User: A phenylalanine lies among acidic residues on the face of this target, a YopX domain-containing protein from Maribacter, where a nanobody is modelled to sit.

The target sequence is: MKSQELRIGNWVDFEYGETERTYGFETQIEDAEDLVQIEHGNMKCRAIPLTKEWLEKFGFVKKTHSYTKDRISIKEQRKGYYFYHTGMEIKYVHQVQNLYYALTNEELTLKDETVIKD

The starting nanobody is: QVQLQESGGGLVQAGSSLRLACAATGSISKIYNMGWYRQAPGKQRGMVAIIRSGVPPDYADSVKGRFTISRDNAKNTVYLQMNSLKPEDTATYYCHAIVRIRIGDPYRLMGYWGQGTQVTVSS

This is the structural model for those sequences.
């Protein structure tokens, strides 16, 4: 994952230390200091693989062969997710967030938590 | 460099309420999440409630509707309001936080645990 592809609000899997072990936790990049510390190698994160559960959490609605939100359609094929218009593969949660922002000037938010479980 | 201090535990009868608090102090730049875990004797430590910025709190199924987690960002403190307590809620309750620290560690992102506070619910 390249730090140039990250923005405040992107979901990532941060590595945190605890005693003598390290763990991951999925969260949003919250501020510019997060990006600085990632760039400097003092904080580490991994890209979160895109799943249908993530698309549903963002409010995409399942169609026959795609997930759609606000005229943005993501095709589901056997081994991945693809942006309808270009056929570009979308591998990670932060990539769908950045695509949606580029096309709509709005940020993806999590759908009402009353119907979605971790 | 960071310390978590729990308070508010005690011995109560079934049906009662308690309010736990956990205050974080030390070289804190930011707190990403805070939460409560509990462990009864002979059992593994399990999640009770977690609060993170920008999303609704997450609760264990066994406490939904009875427990409420809340946060005071000015005090770096998280609270657990526990209503309708049951004997099954008897455990040591631990606070956990994931924190971006200012200095003094090979990693800037660290997890910390409190020492725990005992909650005992008699029938």

How should I read the results?

Model: All structures and binding outcomes here are computed, not measured. Numbering runs sequentially along each chain, without an antibody scheme. Each candidate is built on and compared with the best design so far, initially the starting nanobody.

User: What does Gly111 to Arg do in the binder's CDR3?

Model: Gly111 makes a backbone hydrogen bond with target Gly17. The replacement is predicted to weaken binding greatly. No reliable pose emerges, perhaps because a long side chain cannot fit where the backbones meet.

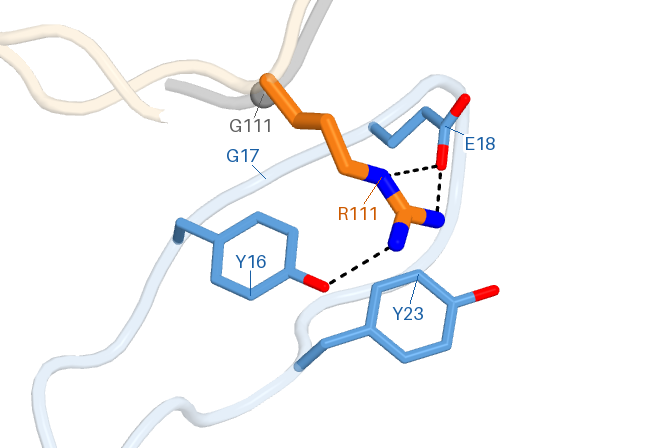
Gly111 to Arg near target Tyr16, Gly17 and Glu18, with the old side chain gray, the new one orange and target residues blue. In every panel, a dashed line is a polar contact in that particular model; some don't hold up in repeat predictions, and the text doesn't count them.

User: And Tyr32 to Asp with Leu109 to Tyr?

Model: Tyr32, in CDR1, touches target Phe25 and hydrogen-bonds to Asp34. Leu109, in CDR3, rests against target Phe14, Tyr16, Phe25 and Met43 and pairs backbones with Gly17. Predicted binding is weaker. Tyr109 keeps those contacts, while Asp32 trades the Asp34 bond for one to target Thr27 and lies near Glu30, suggesting charge repulsion.

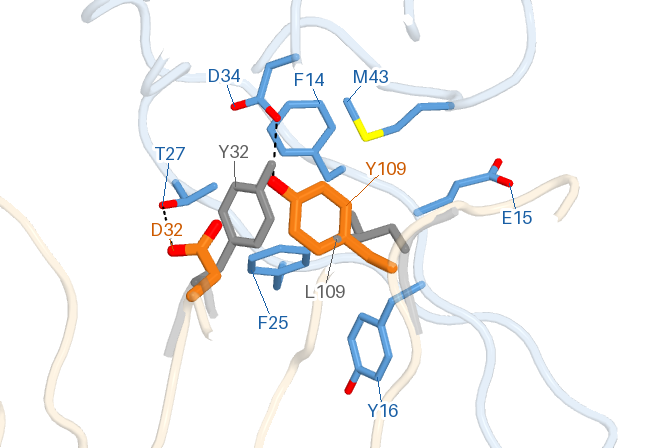
Tyr32 to Asp and Leu109 to Tyr, with target Phe14, Tyr16, Phe25 and Asp34.

User: What about Val55 to Gly with Leu109 to Phe?

Model: Val55, in CDR2, contacts target Trp11 and Leu110, and Leu109 fills the aromatic patch around target Phe25. Predicted binding is about the same. Phe109 preserves leucine's contacts. Gly55 gives up valine's, but binder Pro56 reaches target Leu110 and binder Ser53 bonds to Glu30, possibly compensating.

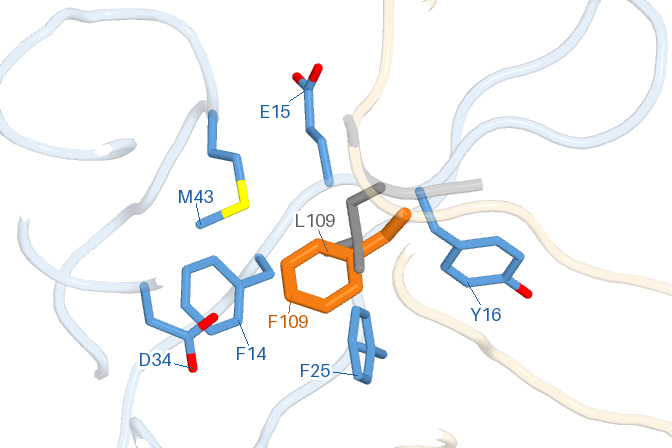
Leu109 to Phe among target Phe14, Tyr16, Phe25 and Met43.

User: How does Gly111 to Pro fare?

Model: Glycine supplies the backbone bond to target Gly17. This candidate is predicted to bind much more weakly. Proline, which has no amide hydrogen, touches target Tyr16 but loses that bond. Binder His96 and Trp113 also lose their bonds to target Glu18, suggesting the disturbance spreads.

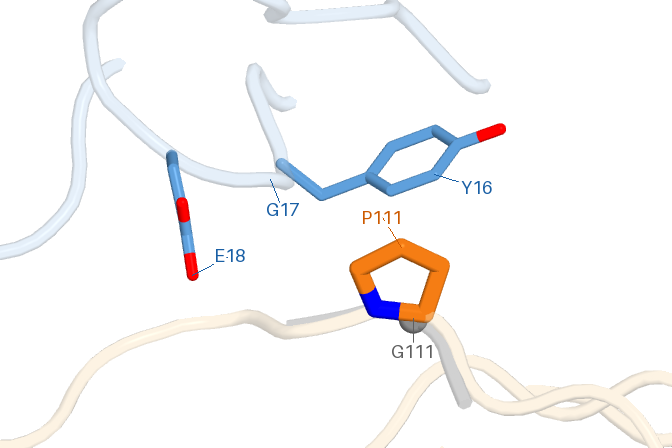
Gly111 to Pro beside target Tyr16, Gly17 and Glu18.

User: What happens with Asn33 to Asp and Tyr107 to Pro?

Model: Binder Asn33 grazes target Phe25, and Tyr107 leans on target Thr22. The pair is predicted to diminish binding. Asp33 sits against Phe25, Pro107 meets target Gln37 and Asn42, and binder Arg52 loses its bond to the target backbone. Either added negative charge or a stiffer loop could be responsible.

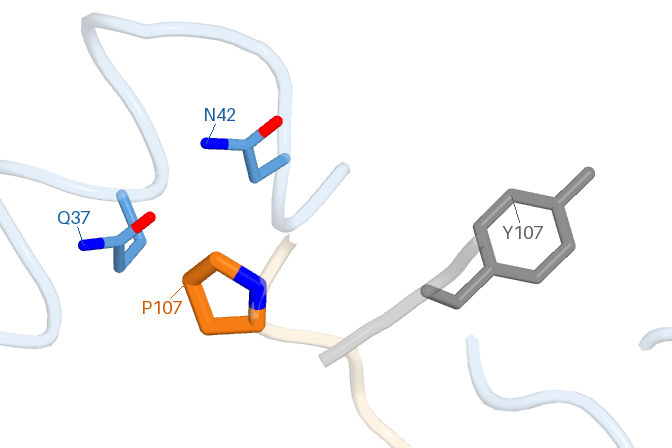
Tyr107 to Pro near target Gln37 and Asn42, with the old binder laid onto the new pose.

User: And Arg52 to Asp with Ile98 to Tyr?

Model: Arg52, in CDR2, hydrogen-bonds to the backbone of target Glu26, and Ile98, in CDR3, lies against target Tyr16 and Phe25. Predicted binding is far weaker. With no trustworthy pose, repulsion and crowding are only guesses.

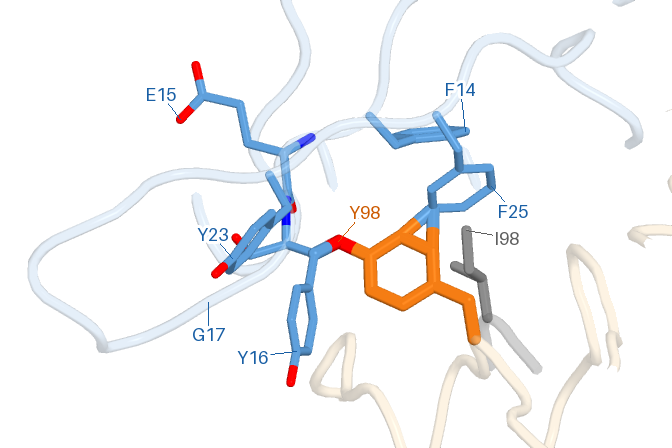
Ile98 to Tyr near target Phe14, Tyr16 and Phe25.

User: What does Gly111 to Ser do?

Model: Again, the old contact is the backbone bond to target Gly17. Serine is predicted to weaken binding. It keeps that bond and touches target Tyr16, but binder His96 loses both Tyr16 and Glu18. Even a small side chain seems to displace a neighbor.

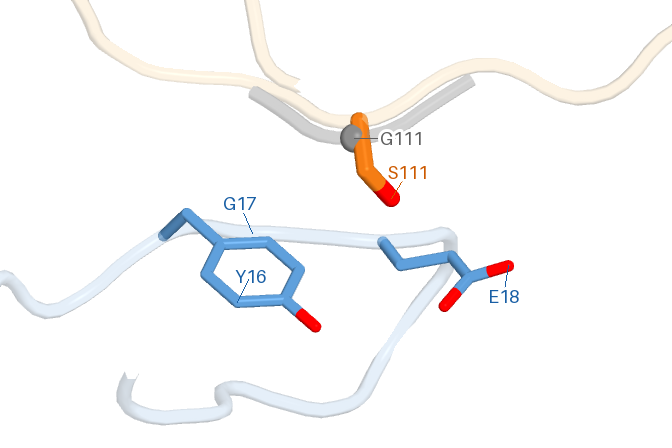
Gly111 to Ser with target Tyr16, Gly17 and Glu18.

User: How about Asp58 to Glu with Arg108 to Lys?

Model: Binder Asp58 has no lasting target contact, while Arg108 touches target Asn42 and pairs backbones with it. Predicted binding hardly changes. Neither new residue holds a steady contact, so that pairing appears dispensable.

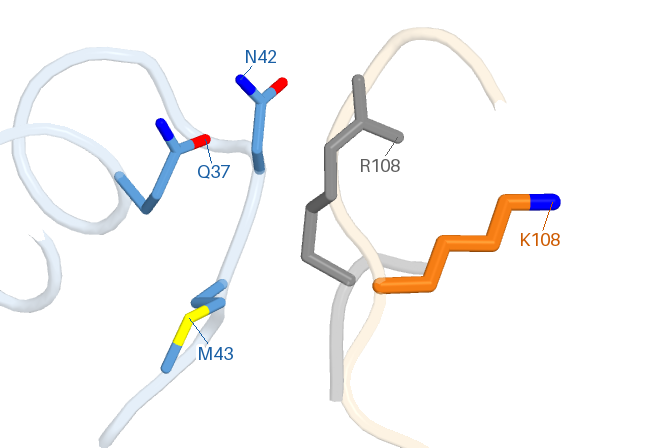
Arg108 to Lys near target Gln37, Asn42 and Met43.

User: And Ser53 to Thr with Gly111 to Ser?

Model: Ser53 brushes target Glu30, and Gly111 bonds to target Gly17. The candidate is predicted to bind more weakly. Thr53 settles against Glu30 and Ser111 adds a bond to target Glu18, yet binder His96 again loses its contacts, a likely cost of the serine.

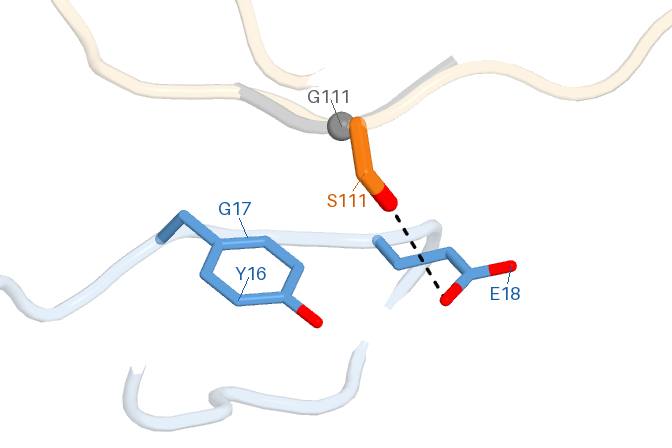
Gly111 to Ser beside target Tyr16, Gly17 and Glu18.

User: What about Tyr32 to Asp alone?

Model: The tyrosine contacts target Phe25 and Asp34. This replacement is predicted to diminish binding sharply. Aspartate retains only Phe25, and binder Arg100 loses its hold on target Asp31 and Glu33. An acid probably suits this acidic patch poorly, though the contacts don't clearly explain why the version with Tyr109 suffers less.

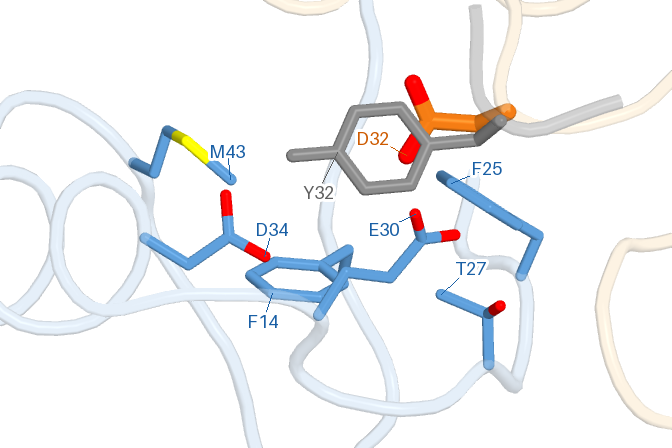
Tyr32 to Asp near target Phe25, Glu30 and Asp34.

User: What comes of Ile98 to Thr with Arg108 to Thr?

Model: Ile98 lies on target Tyr16 and Phe25, and Arg108 on target Asn42. Predicted binding is weaker. Thr98 still touches both rings, while Thr108 only skims target Asn42 and Met43. Less hydrophobic surface or the lost positive charge could explain it.

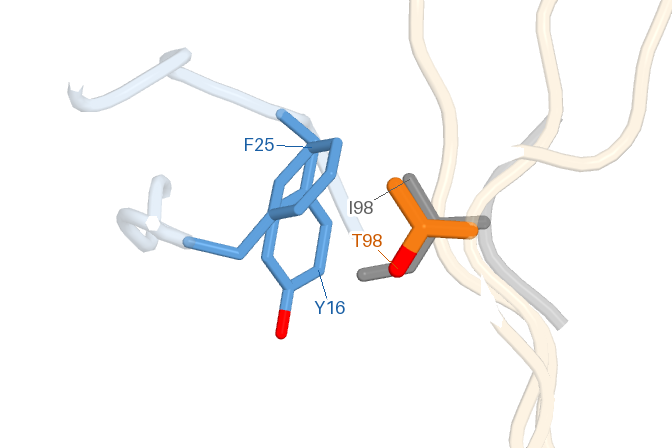
Ile98 to Thr against target Tyr16 and Phe25.

User: And Tyr32 to His with Arg100 to Gln?

Model: Tyr32 touches target Phe25 and Asp34. Arg100 forms salt bridges with target Asp31 and Asp34 and contacts Glu33 and Met43. Together the replacements are predicted to weaken binding. His32 keeps only Phe25 and Gln100 only Met43, so losing their acidic partners is the likely cause.

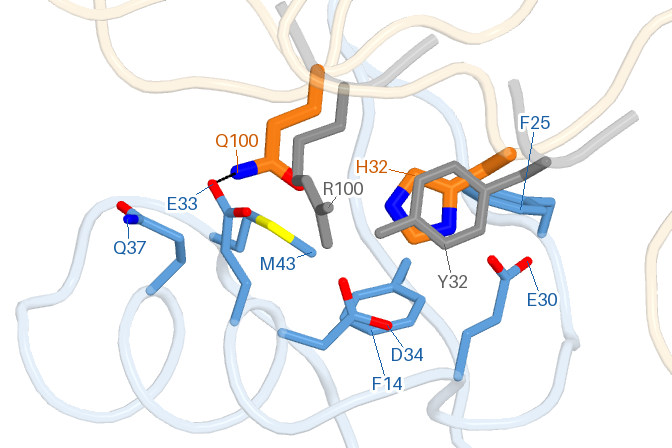
Tyr32 to His and Arg100 to Gln, with target Phe25, Glu33, Asp34 and Met43.

User: What does Asp58 to Glu do by itself?

Model: Asp58 makes no steady contact with the target. Predicted binding is essentially unchanged. Glutamate makes none either and carries the same charge. The starting nanobody remains the best design so far.

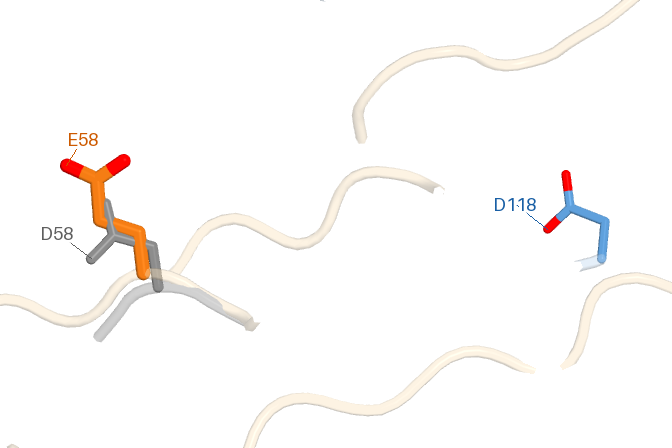
Asp58 to Glu, with target Asp118.

User: How about Arg52 to Gln with Pro106 to Ser?

Model: Arg52 bonds to the backbone of target Glu26, while Pro106, in CDR3, has no stable contact. This candidate is predicted to bind more tightly and becomes the best design so far. Gln52 lightly touches target Trp11, Phe25, Glu26 and Thr27, and Ser106 meets target Asn42. A more flexible loop may help, but neither replacement can be credited alone.

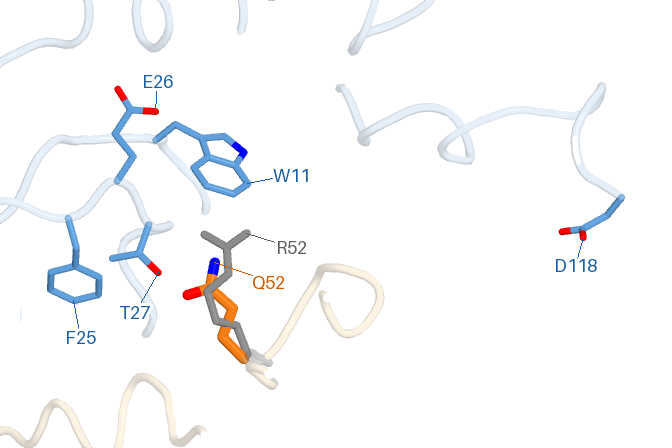
Arg52 to Gln near target Trp11, Phe25, Glu26 and Thr27.

User: And Tyr32 to Lys on that design?

Model: Here Tyr32 lies against target Phe25, Glu30 and Asp34, hydrogen-bonding to the last. Lysine is predicted to boost binding and is carried forward. It keeps Phe25 and forms salt bridges with both acids, although binder Lys30 gives up its bridge to Glu30. Positive charge apparently suits this spot, consistent with aspartate's poor showing.

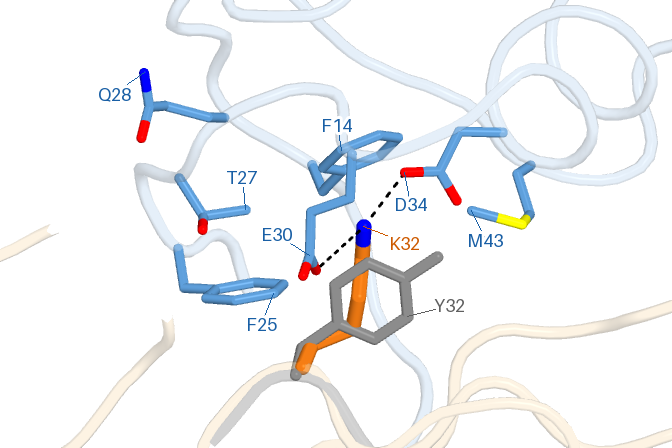
Tyr32 to Lys among target Phe25, Glu30 and Asp34.

User: What about Asn33 to Arg with Gly54 to Glu?

Model: Binder Asn33 grazes target Phe25, and Gly54 grazes target Gln28. The pair is predicted to strengthen binding, and both are kept. Arg33 rests on Phe25, while Glu54 still hardly reaches Gln28. Binder Lys32 and Gln52 gain bonds to the backbones of target Gln28 and Glu26, respectively. The loops may seat better, though the replacements' separate effects are unknown.

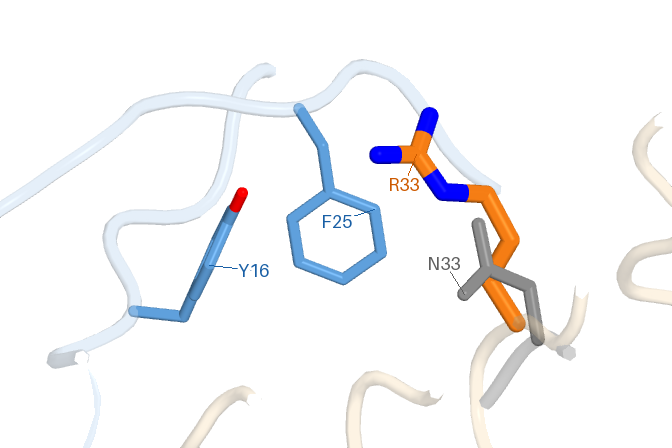
Asn33 to Arg near target Tyr16 and Phe25.

User: Which design is best overall?

Model: The one carrying Lys32, Arg33, Gln52, Glu54 and Ser106. It has a confidently modelled interface and is predicted to bind far more tightly than the starting nanobody.

Its sequence is: QVQLQESGGGLVQAGSSLRLACAATGSISKIKRMGWYRQAPGKQRGMVAIIQSEVPPDYADSVKGRFTISRDNAKNTVYLQMNSLKPEDTATYYCHAIVRIRIGDSYRLMGYWGQGTQVTVSS

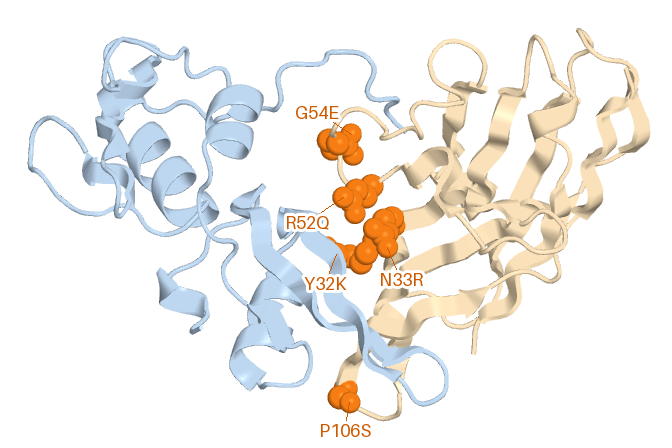
The whole final complex, with the target pale blue, the binder pale orange and side chains that differ from the start as orange spheres.

User: What does this target want from a binder?

Model: The predictions favor positive charge facing target Glu30, Asp31 and Asp34, supplied by binder Lys32 and Arg100. They favor hydrophobic side chains on the patch around target Tyr16 and Phe25: isoleucine at binder position 98, and leucine or perhaps phenylalanine at 109. Glycine at 111 lets the backbone pair with target Gly17 while binder His96 and Trp113 bond to Glu18. Arg33 with Glu54, and Gln52 with Ser106, are supported only as pairs.

The predictions argue against aspartate at binder position 32 and against replacing Gly111, even with serine. Candidates with aspartate at 33 or 52, or without Ile98 or Arg100, are also disfavored, though each includes another replacement.